# Side-chain replacements in an antibody Fv modelled against a CopG domain protein

The target is a ribbon-helix-helix CopG domain-containing protein from Rhodobacterales.

Target sequence: MSRRDARKAVVLGLPEALRKELVRQSEAHVPLAYLVRQTLRRAMDAGLDWAETVSQGDRRPILVQLSCEERARLEMWVTAKQVTEEEAILSLIDGYLKQEARKPPKPDAPTRRGRR

Starting Fv, with heavy (HC) and light (LC) chains each numbered sequentially: VH: DVQLQESGPSLVKPSQTLSLTCSVTGDFLNRLIISWIRKFPGNRLEYMGYVFSRNQSIYNPSLKSRISITRDTSKNQYYLDLNSVTTEDTATYYCANGQLVYWGQGTLVTVSA VL: DIVLTQSPATLSVTPGNSVSLSCRASQSVEASLHWYQQKSHESPRLLIKAVSTLDSGIPSRFSGSGSGTDFTLSINSVETEDFGMYFCQQHRNGQMTFGGGTKLEIK

Modelled complex:
Amino acid sequence: MSRRDARKAVVLGLPEALRKELVRQSEAHVPLAYLVRQTLRRAMDAGLDWAETVSQGDRRPILVQLSCEERARLEMWVTAKQVTEEEAILSLIDGYLKQEARKPPKPDAPTRRGRR
Amino acid sequence: DVQLQESGPSLVKPSQTLSLTCSVTGDFLNRLIISWIRKFPGNRLEYMGYVFSRNQSIYNPSLKSRISITRDTSKNQYYLDLNSVTTEDTATYYCANGQLVYWGQGTLVTVSA
Amino acid sequence: DIVLTQSPATLSVTPGNSVSLSCRASQSVEASLHWYQQKSHESPRLLIKAVSTLDSGIPSRFSGSGSGTDFTLSINSVETEDFGMYFCQQHRNGQMTFGGGTKLEIK
């Protein structure tokens, strides 16, 4: 029997600013839930501390189905901070994206300000 | 990427406090959960604990009565204090990030009279 | 506390042969079981996350399997750089523990 995560998808109230930043930093045309999971894995691999609490967005939520690996790893933040999976995901991806936004552009890619 | 480096004394006498520093450079400064792990001479690894946010630390229950893990965000440094050491605390001490992906090179601490 | 028991303690193998290393948990850790390699004079290196997911850059000759309480690290066609210590590690309920390790050595 293959292993499956039978737990419910996370209902994620993604703030508009965070949605825009996820899409802006994306290399490819991929679903938003995939971008969330990718960013979450990177934040967890880095071992980021809990950032500031991120207010939930008030528009359409998205459904994020975590893998067993992702959910197991996320437990560290959920239990340590006594928060929901949604709250932990929002804080982690917000923290990661803010750090990435501060990095200088790669040398072979023009900055957005310099290109139209 | 994240780089971690342990520093501190290599020799500590029994009953004293062992104090080590983990210095962090690279990405995500001031934003990391930092863990301490030690390896005993018999190659056994022991997870000691971690610190996240200035107000919270999680410790191995076997060490809880004598361990303190803290941080100084202005210096990007994290600290391990282990009180009342004995020769059984002789080990190589590592710091790592909270998911144990990035590790320091380790520092050997010998506890002997 | 969750105890991880690794066996065998030492495994001697001729390069080119395949091996399996066992890790057994005293209670279920679900998918929160990870594998590390430590060579002499080096820091531990993450091999496998959450039972079976290879970390970036880890050769495909490494694989992980198992569930709940019984887990296996397999190395297909051992190479000389694979000799060293192997540890399983779990993190459930805010506690992290390591297994006692398996030393993989040249036969």

All structures and changes in binding described here come from computation, and none has been checked by experiment.

1. With HC F52L, predicted affinity falls sharply relative to the starting design. In CDR-H2, phenylalanine rests on target A80 and K81, whereas leucine keeps K81 but exchanges A80 for D49. HC Y50 also leaves target M76. The broad aromatic ring probably covers this helix surface better than a smaller, branched side chain.

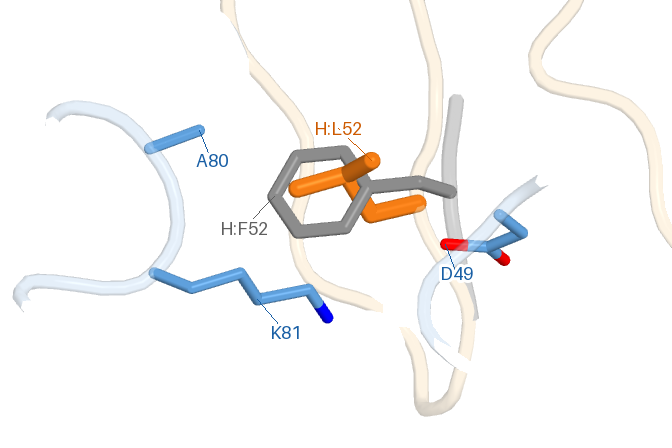
HC F52L near target D49, A80 and K81, with the old side chain gray, the new one orange and target residues blue. These views use one predicted model apiece and draw its polar contacts as dashes; the text counts only contacts that most of the models share.

2. The CDR-H1 pair HC F28Y and L32N underperforms in silico. HC F28 lies against target A46, L48, Y96 and Q99, but tyrosine moves to K103 and P104, and the salt bridge from HC D27 to target K103 breaks. HC N32 only grazes the target, as leucine did. Either added polar group could be unsettling the loop.

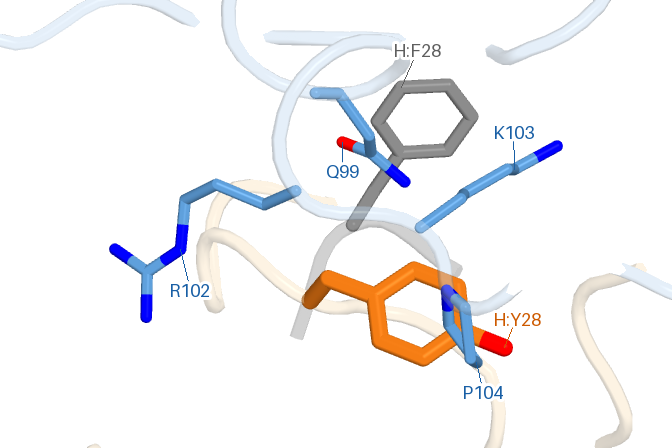
HC F28Y near target Q99, R102, K103 and P104, with the old binder laid onto the new pose.

3. Combining HC L32F, Y50M and S53R lowers predicted affinity greatly. In CDR-H2, arginine loses the hydrogen bonds that HC S53 made to target D49 and K81, and methionine scarcely reaches target M76, which tyrosine covered. HC F32 makes no firm contact. The losses are spread too widely to assign to one replacement.

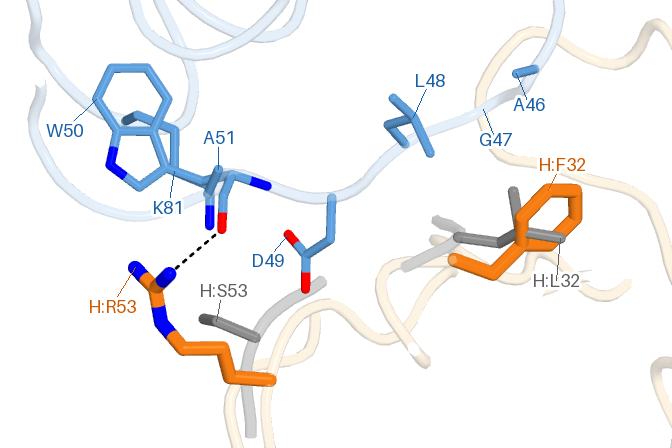
HC S53R and L32F beside target A46 to A51 and K81.

4. Predicted affinity falls when HC R31M, HC Q99W and LC S32F are introduced together. HC M31 preserves the backbone hydrogen bond to target D49, and LC F32 gains packing on target A72 and E75. In CDR-H3, however, tryptophan gives up glutamine's contact with target M44 and its hydrogen bond to R73. It may be too bulky here, although this step does not isolate it.

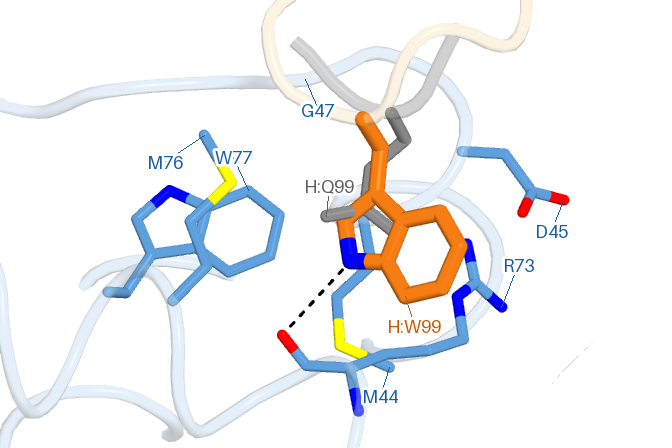
HC Q99W among target M44, D45, G47, R73, M76 and W77.

5. HC I33L with LC S32Y underperforms by a wide margin in silico. Leucine retains the CDR-H1 backbone hydrogen bond to target G47 but loses isoleucine's packing on L48, M76 and W77. LC Y32 settles on target A72 and E75, while the salt bridge from LC R92 to E75 disappears. Either the altered branching or the intruding ring could account for the cost.

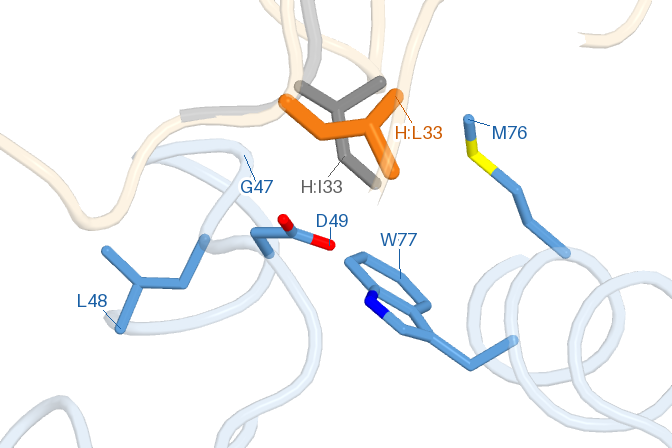
HC I33L with target G47, L48, D49, M76 and W77.

6. The framework replacement LC K49M leaves predicted affinity essentially unchanged, and the starting sequence remains the working design. Lysine forms salt bridges with target D45 and E69 but sits close to the like-charged R73, whereas methionine simply packs on R73. Lost attraction and relieved repulsion plausibly cancel.

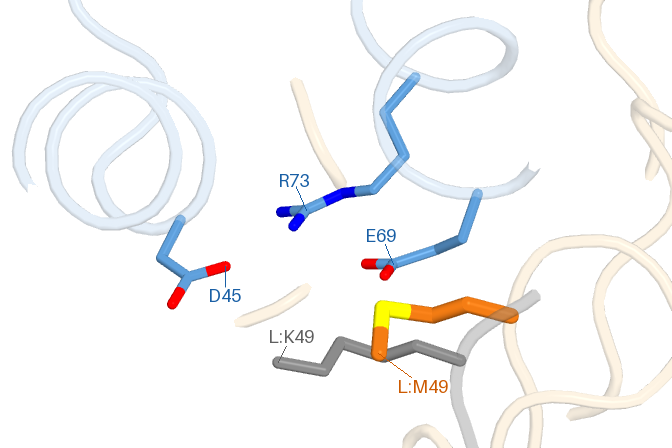
LC K49M near target D45, E69 and R73.

7. On its own, HC L32K makes predicted affinity fall steeply. Neither side chain does more than brush target A46 to D49, yet the neighbours rearrange: HC F28 leaves target A46 and L48 for K103 and P104, and HC D27 loses its salt bridge. This suggests that a nonpolar residue at position 32 helps shape CDR-H1.

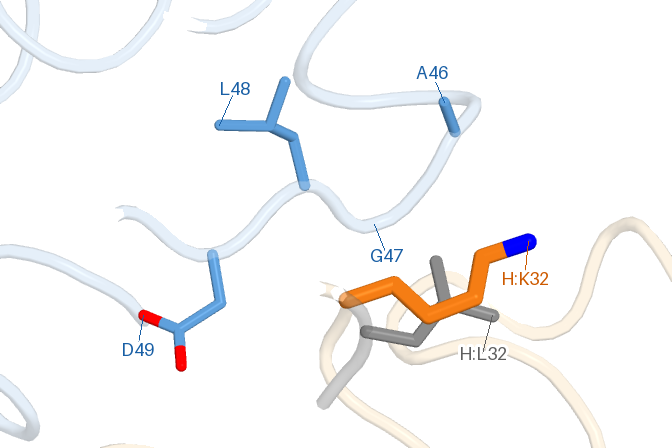
HC L32K alongside target A46, G47, L48 and D49.

8. HC V101I outperforms the starting sequence in silico and becomes the working design. Both residues pack on target D45 from CDR-H3, while LC K49 trades its salt bridge with D45 for packing on target E69. The extra carbon may fill space more snugly, but the contacts do not clearly explain the gain.

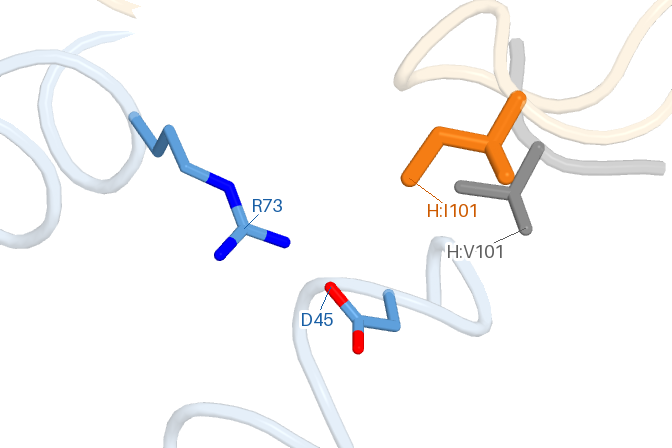
HC V101I near target D45 and R73.

9. A large fall in predicted affinity follows HC F28H, HC S53D and LC A50L. Histidine hydrogen-bonds to target Q99 but loses Y96. Aspartate keeps only the backbone bond to target D49 and brings a negative charge near that acidic residue. In CDR-L2, leucine extends to target R73, while the HC Q99 bond to R73 and the LC K49 bridge to target E69 vanish. Repulsion and crowding may both contribute.

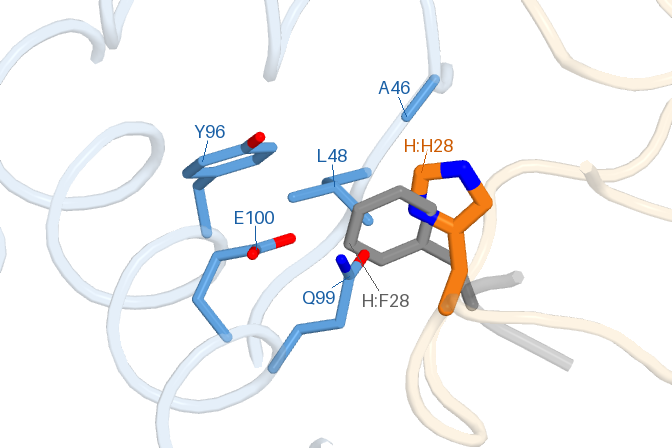
HC F28H with target A46, L48, Y96, Q99 and E100.

10. Predicted affinity rises with HC Q99L and LC M96F, and both enter the working design. Leucine forgoes glutamine's hydrogen bond to target R73 and packs across M44, R73, M76 and W77. In CDR-L3, phenylalanine reaches target M76 where methionine had no stable contact, and LC H91 gains a hydrogen bond to the backbone of target A72. Together, the replacements appear to cover this largely hydrophobic patch more fully.

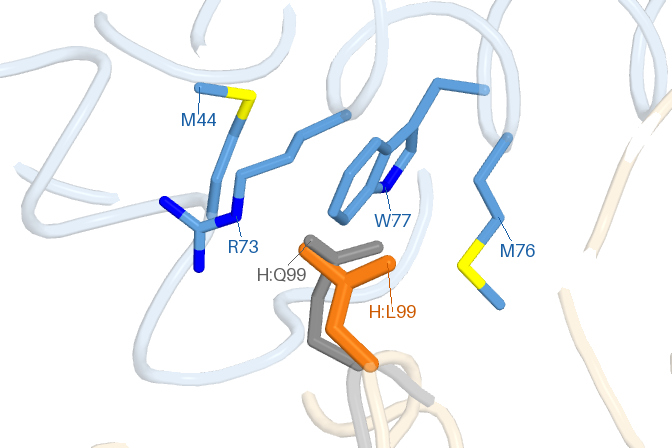
HC Q99L among target M44, R73, M76 and W77.

11. HC L29I performs about as well as the working design in silico and is not retained. Leucine only skims target Q99, and isoleucine has no persistent contact. This CDR-H1 position seems peripheral enough to tolerate either shape.

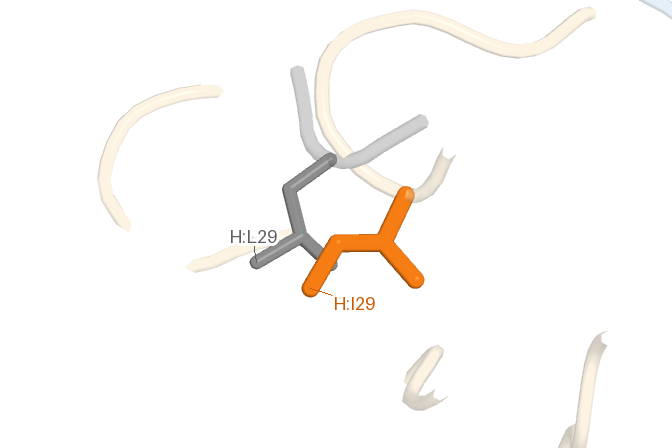
HC L29I, with no target residue close enough to be drawn.

12. Together, HC R31K, HC I33M and LC H91R underperform severely in silico. The HC backbone bonds to target D49 and G47 survive, but methionine loses isoleucine's contact with target L48. LC R91 holds neither the A72 backbone nor M76 of the target, both of which histidine engaged. An arginine stranded near a hydrophobic patch may be costly, though its share is unresolved.

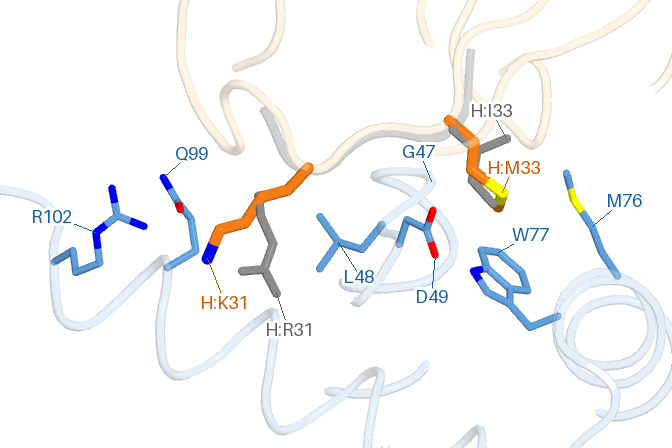
HC I33M and R31K near target G47 to D49, M76, W77, Q99 and R102.

13. With HC L32D and L99V, predicted affinity drops markedly. The pose shifts, and HC I33 loses its backbone bond to target G47. Aspartate abandons the packing that HC L32 now makes on target A46 and L48, while the shorter valine no longer reaches target M44 or R73. As in step 7, a charge at position 32 may disrupt CDR-H1.

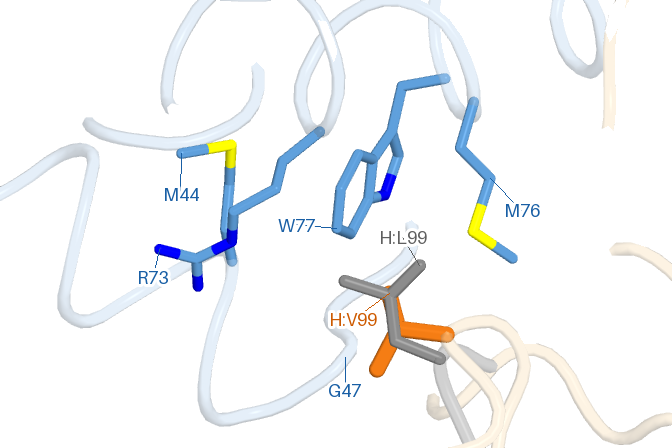
HC L99V with target M44, G47, R73, M76 and W77.

14. The combination of HC D27E, R31M and L99I underperforms in silico. Glutamate maintains the salt bridge to target K103, and methionine keeps the backbone bond to D49 while adding packing on G95 and Q99. Isoleucine, however, loses target M44, R73 and M76, and LC H91 disengages. Branching close to the backbone may fit position 99 poorly, although the replacements are not separated.

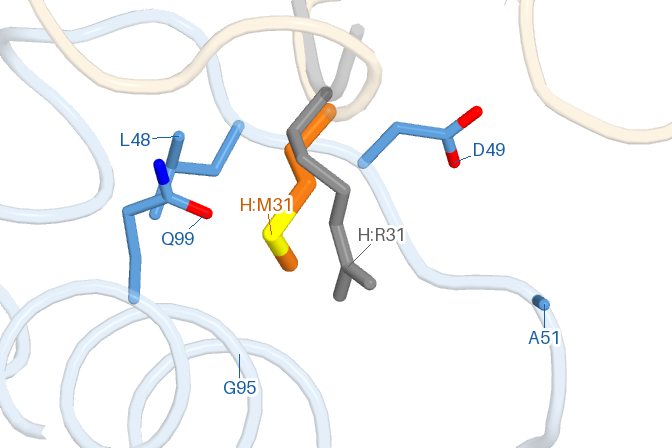
HC R31M near target L48, D49, A51, G95 and Q99.

15. HC Y102P causes predicted affinity to fall heavily. Tyrosine has only marginal contact with target D45 and A46, but with proline HC N97 loses its hydrogen bond to the D45 backbone, HC L99 leaves target M44 and HC I101 leaves D45. Proline restricts the backbone and lacks an amide hydrogen, so it probably distorts CDR-H3.

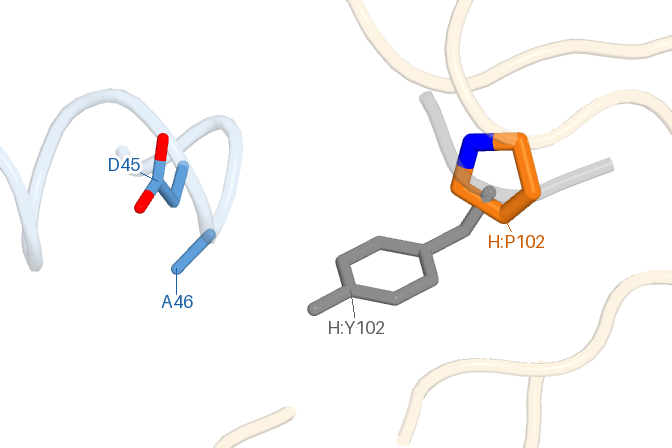
HC Y102P beside target D45 and A46.

16. HC L32I, HC S53G and LC A31D jointly outperform the working design in silico, and all are carried forward. Isoleucine stays nonpolar and packs on target G47 and L48 instead of A46 and L48. Glycine keeps the backbone bond to target D49, though serine's bond to K81 is lost. In CDR-L1, aspartate forms a salt bridge with target R4, where alanine merely grazed A72. Charge pairing and better loop packing are both plausible sources of the gain.

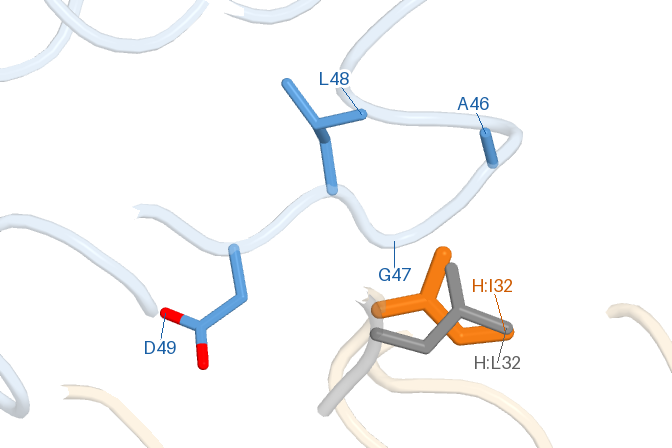
HC L32I against target A46, G47, L48 and D49.

17. Predicted affinity falls far below that of the working design with HC G98I and L99D. Aspartate forms a salt bridge with target R73 but loses M44. Isoleucine, in place of glycine, packs on target W77, while HC I33 loses both M76 and W77. The new ion pair seemingly cannot offset crowding, the burial of a charge, or both.

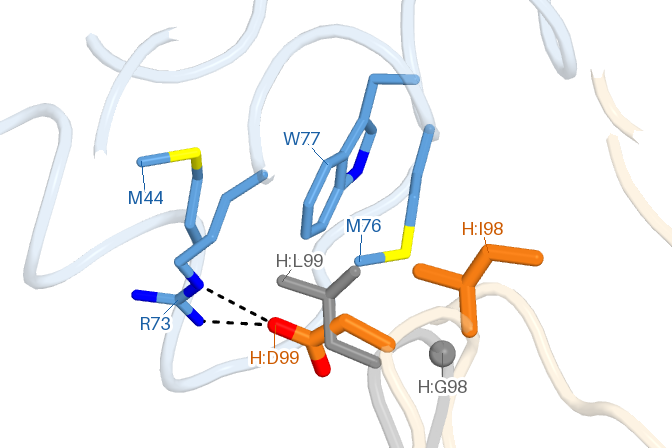
HC L99D and G98I near target M44, R73, M76 and W77.

18. LC H91S leaves predicted affinity about level and is not adopted. Serine gives up histidine's hydrogen bond to the target A72 backbone and its packing on M76, and only brushes E75. Those contacts thus appear dispensable, so their loss alone is unlikely to explain step 12.

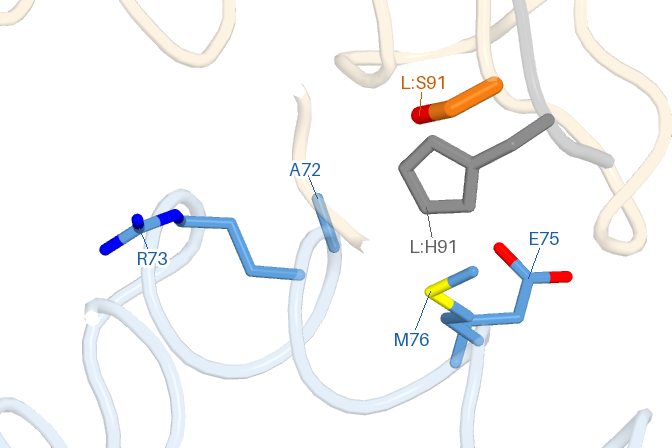
LC H91S with target A72, R73, E75 and M76.

The best design is the one reached in step 16, carrying HC L32I, S53G, Q99L and V101I with LC A31D and M96F. It far outperforms the starting design in silico, and its interface is predicted with confidence.

Final sequence: VH: DVQLQESGPSLVKPSQTLSLTCSVTGDFLNRIIISWIRKFPGNRLEYMGYVFGRNQSIYNPSLKSRISITRDTSKNQYYLDLNSVTTEDTATYYCANGLLIYWGQGTLVTVSA VL: DIVLTQSPATLSVTPGNSVSLSCRASQSVEDSLHWYQQKSHESPRLLIKAVSTLDSGIPSRFSGSGSGTDFTLSINSVETEDFGMYFCQQHRNGQFTFGGGTKLEIK

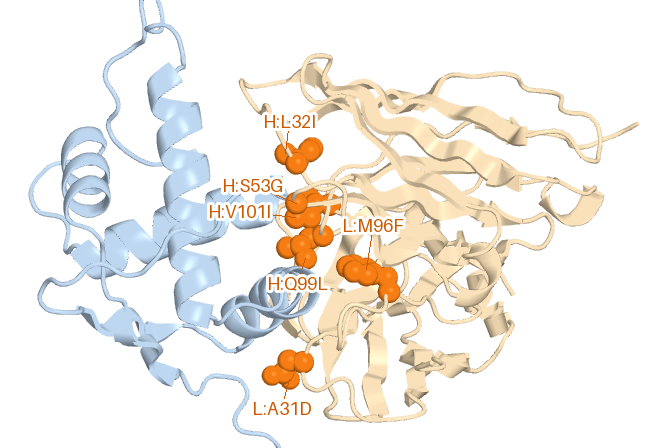
The final complex, with the target pale blue, the binder pale orange and side chains that differ from the start as orange spheres.

The predictions favor a binder that covers target M44, M76 and W77 with closely fitting nonpolar side chains: leucine at HC 99, isoleucine at HC 33 and phenylalanine at LC 96. Beside them, isoleucine at HC 101 rests on target D45, and aromatic rings at HC 50 and 52 cover the helix from M76 to K81. The target stretch from D45 to D49 is held through hydrogen bonds involving HC 31, 33, 53 and 97. The best design supports these with an aliphatic residue at HC 32 and a small one at HC 53. Complementary charges belong around this core, with HC D27 opposite target K103, LC D31 opposite R4, HC R54 opposite E52, HC R71 opposite D49 and LC R92 opposite E75.

The predictions disfavor lysine at HC 32, leucine at HC 52 and proline at HC 102, each tested alone. Evidence from combined replacements also argues, less directly, against other polar or aromatic residues at HC 32, charges at HC 53, bulk at HC 98, aromatic rings at LC 32 and departures from HC I33 or L99.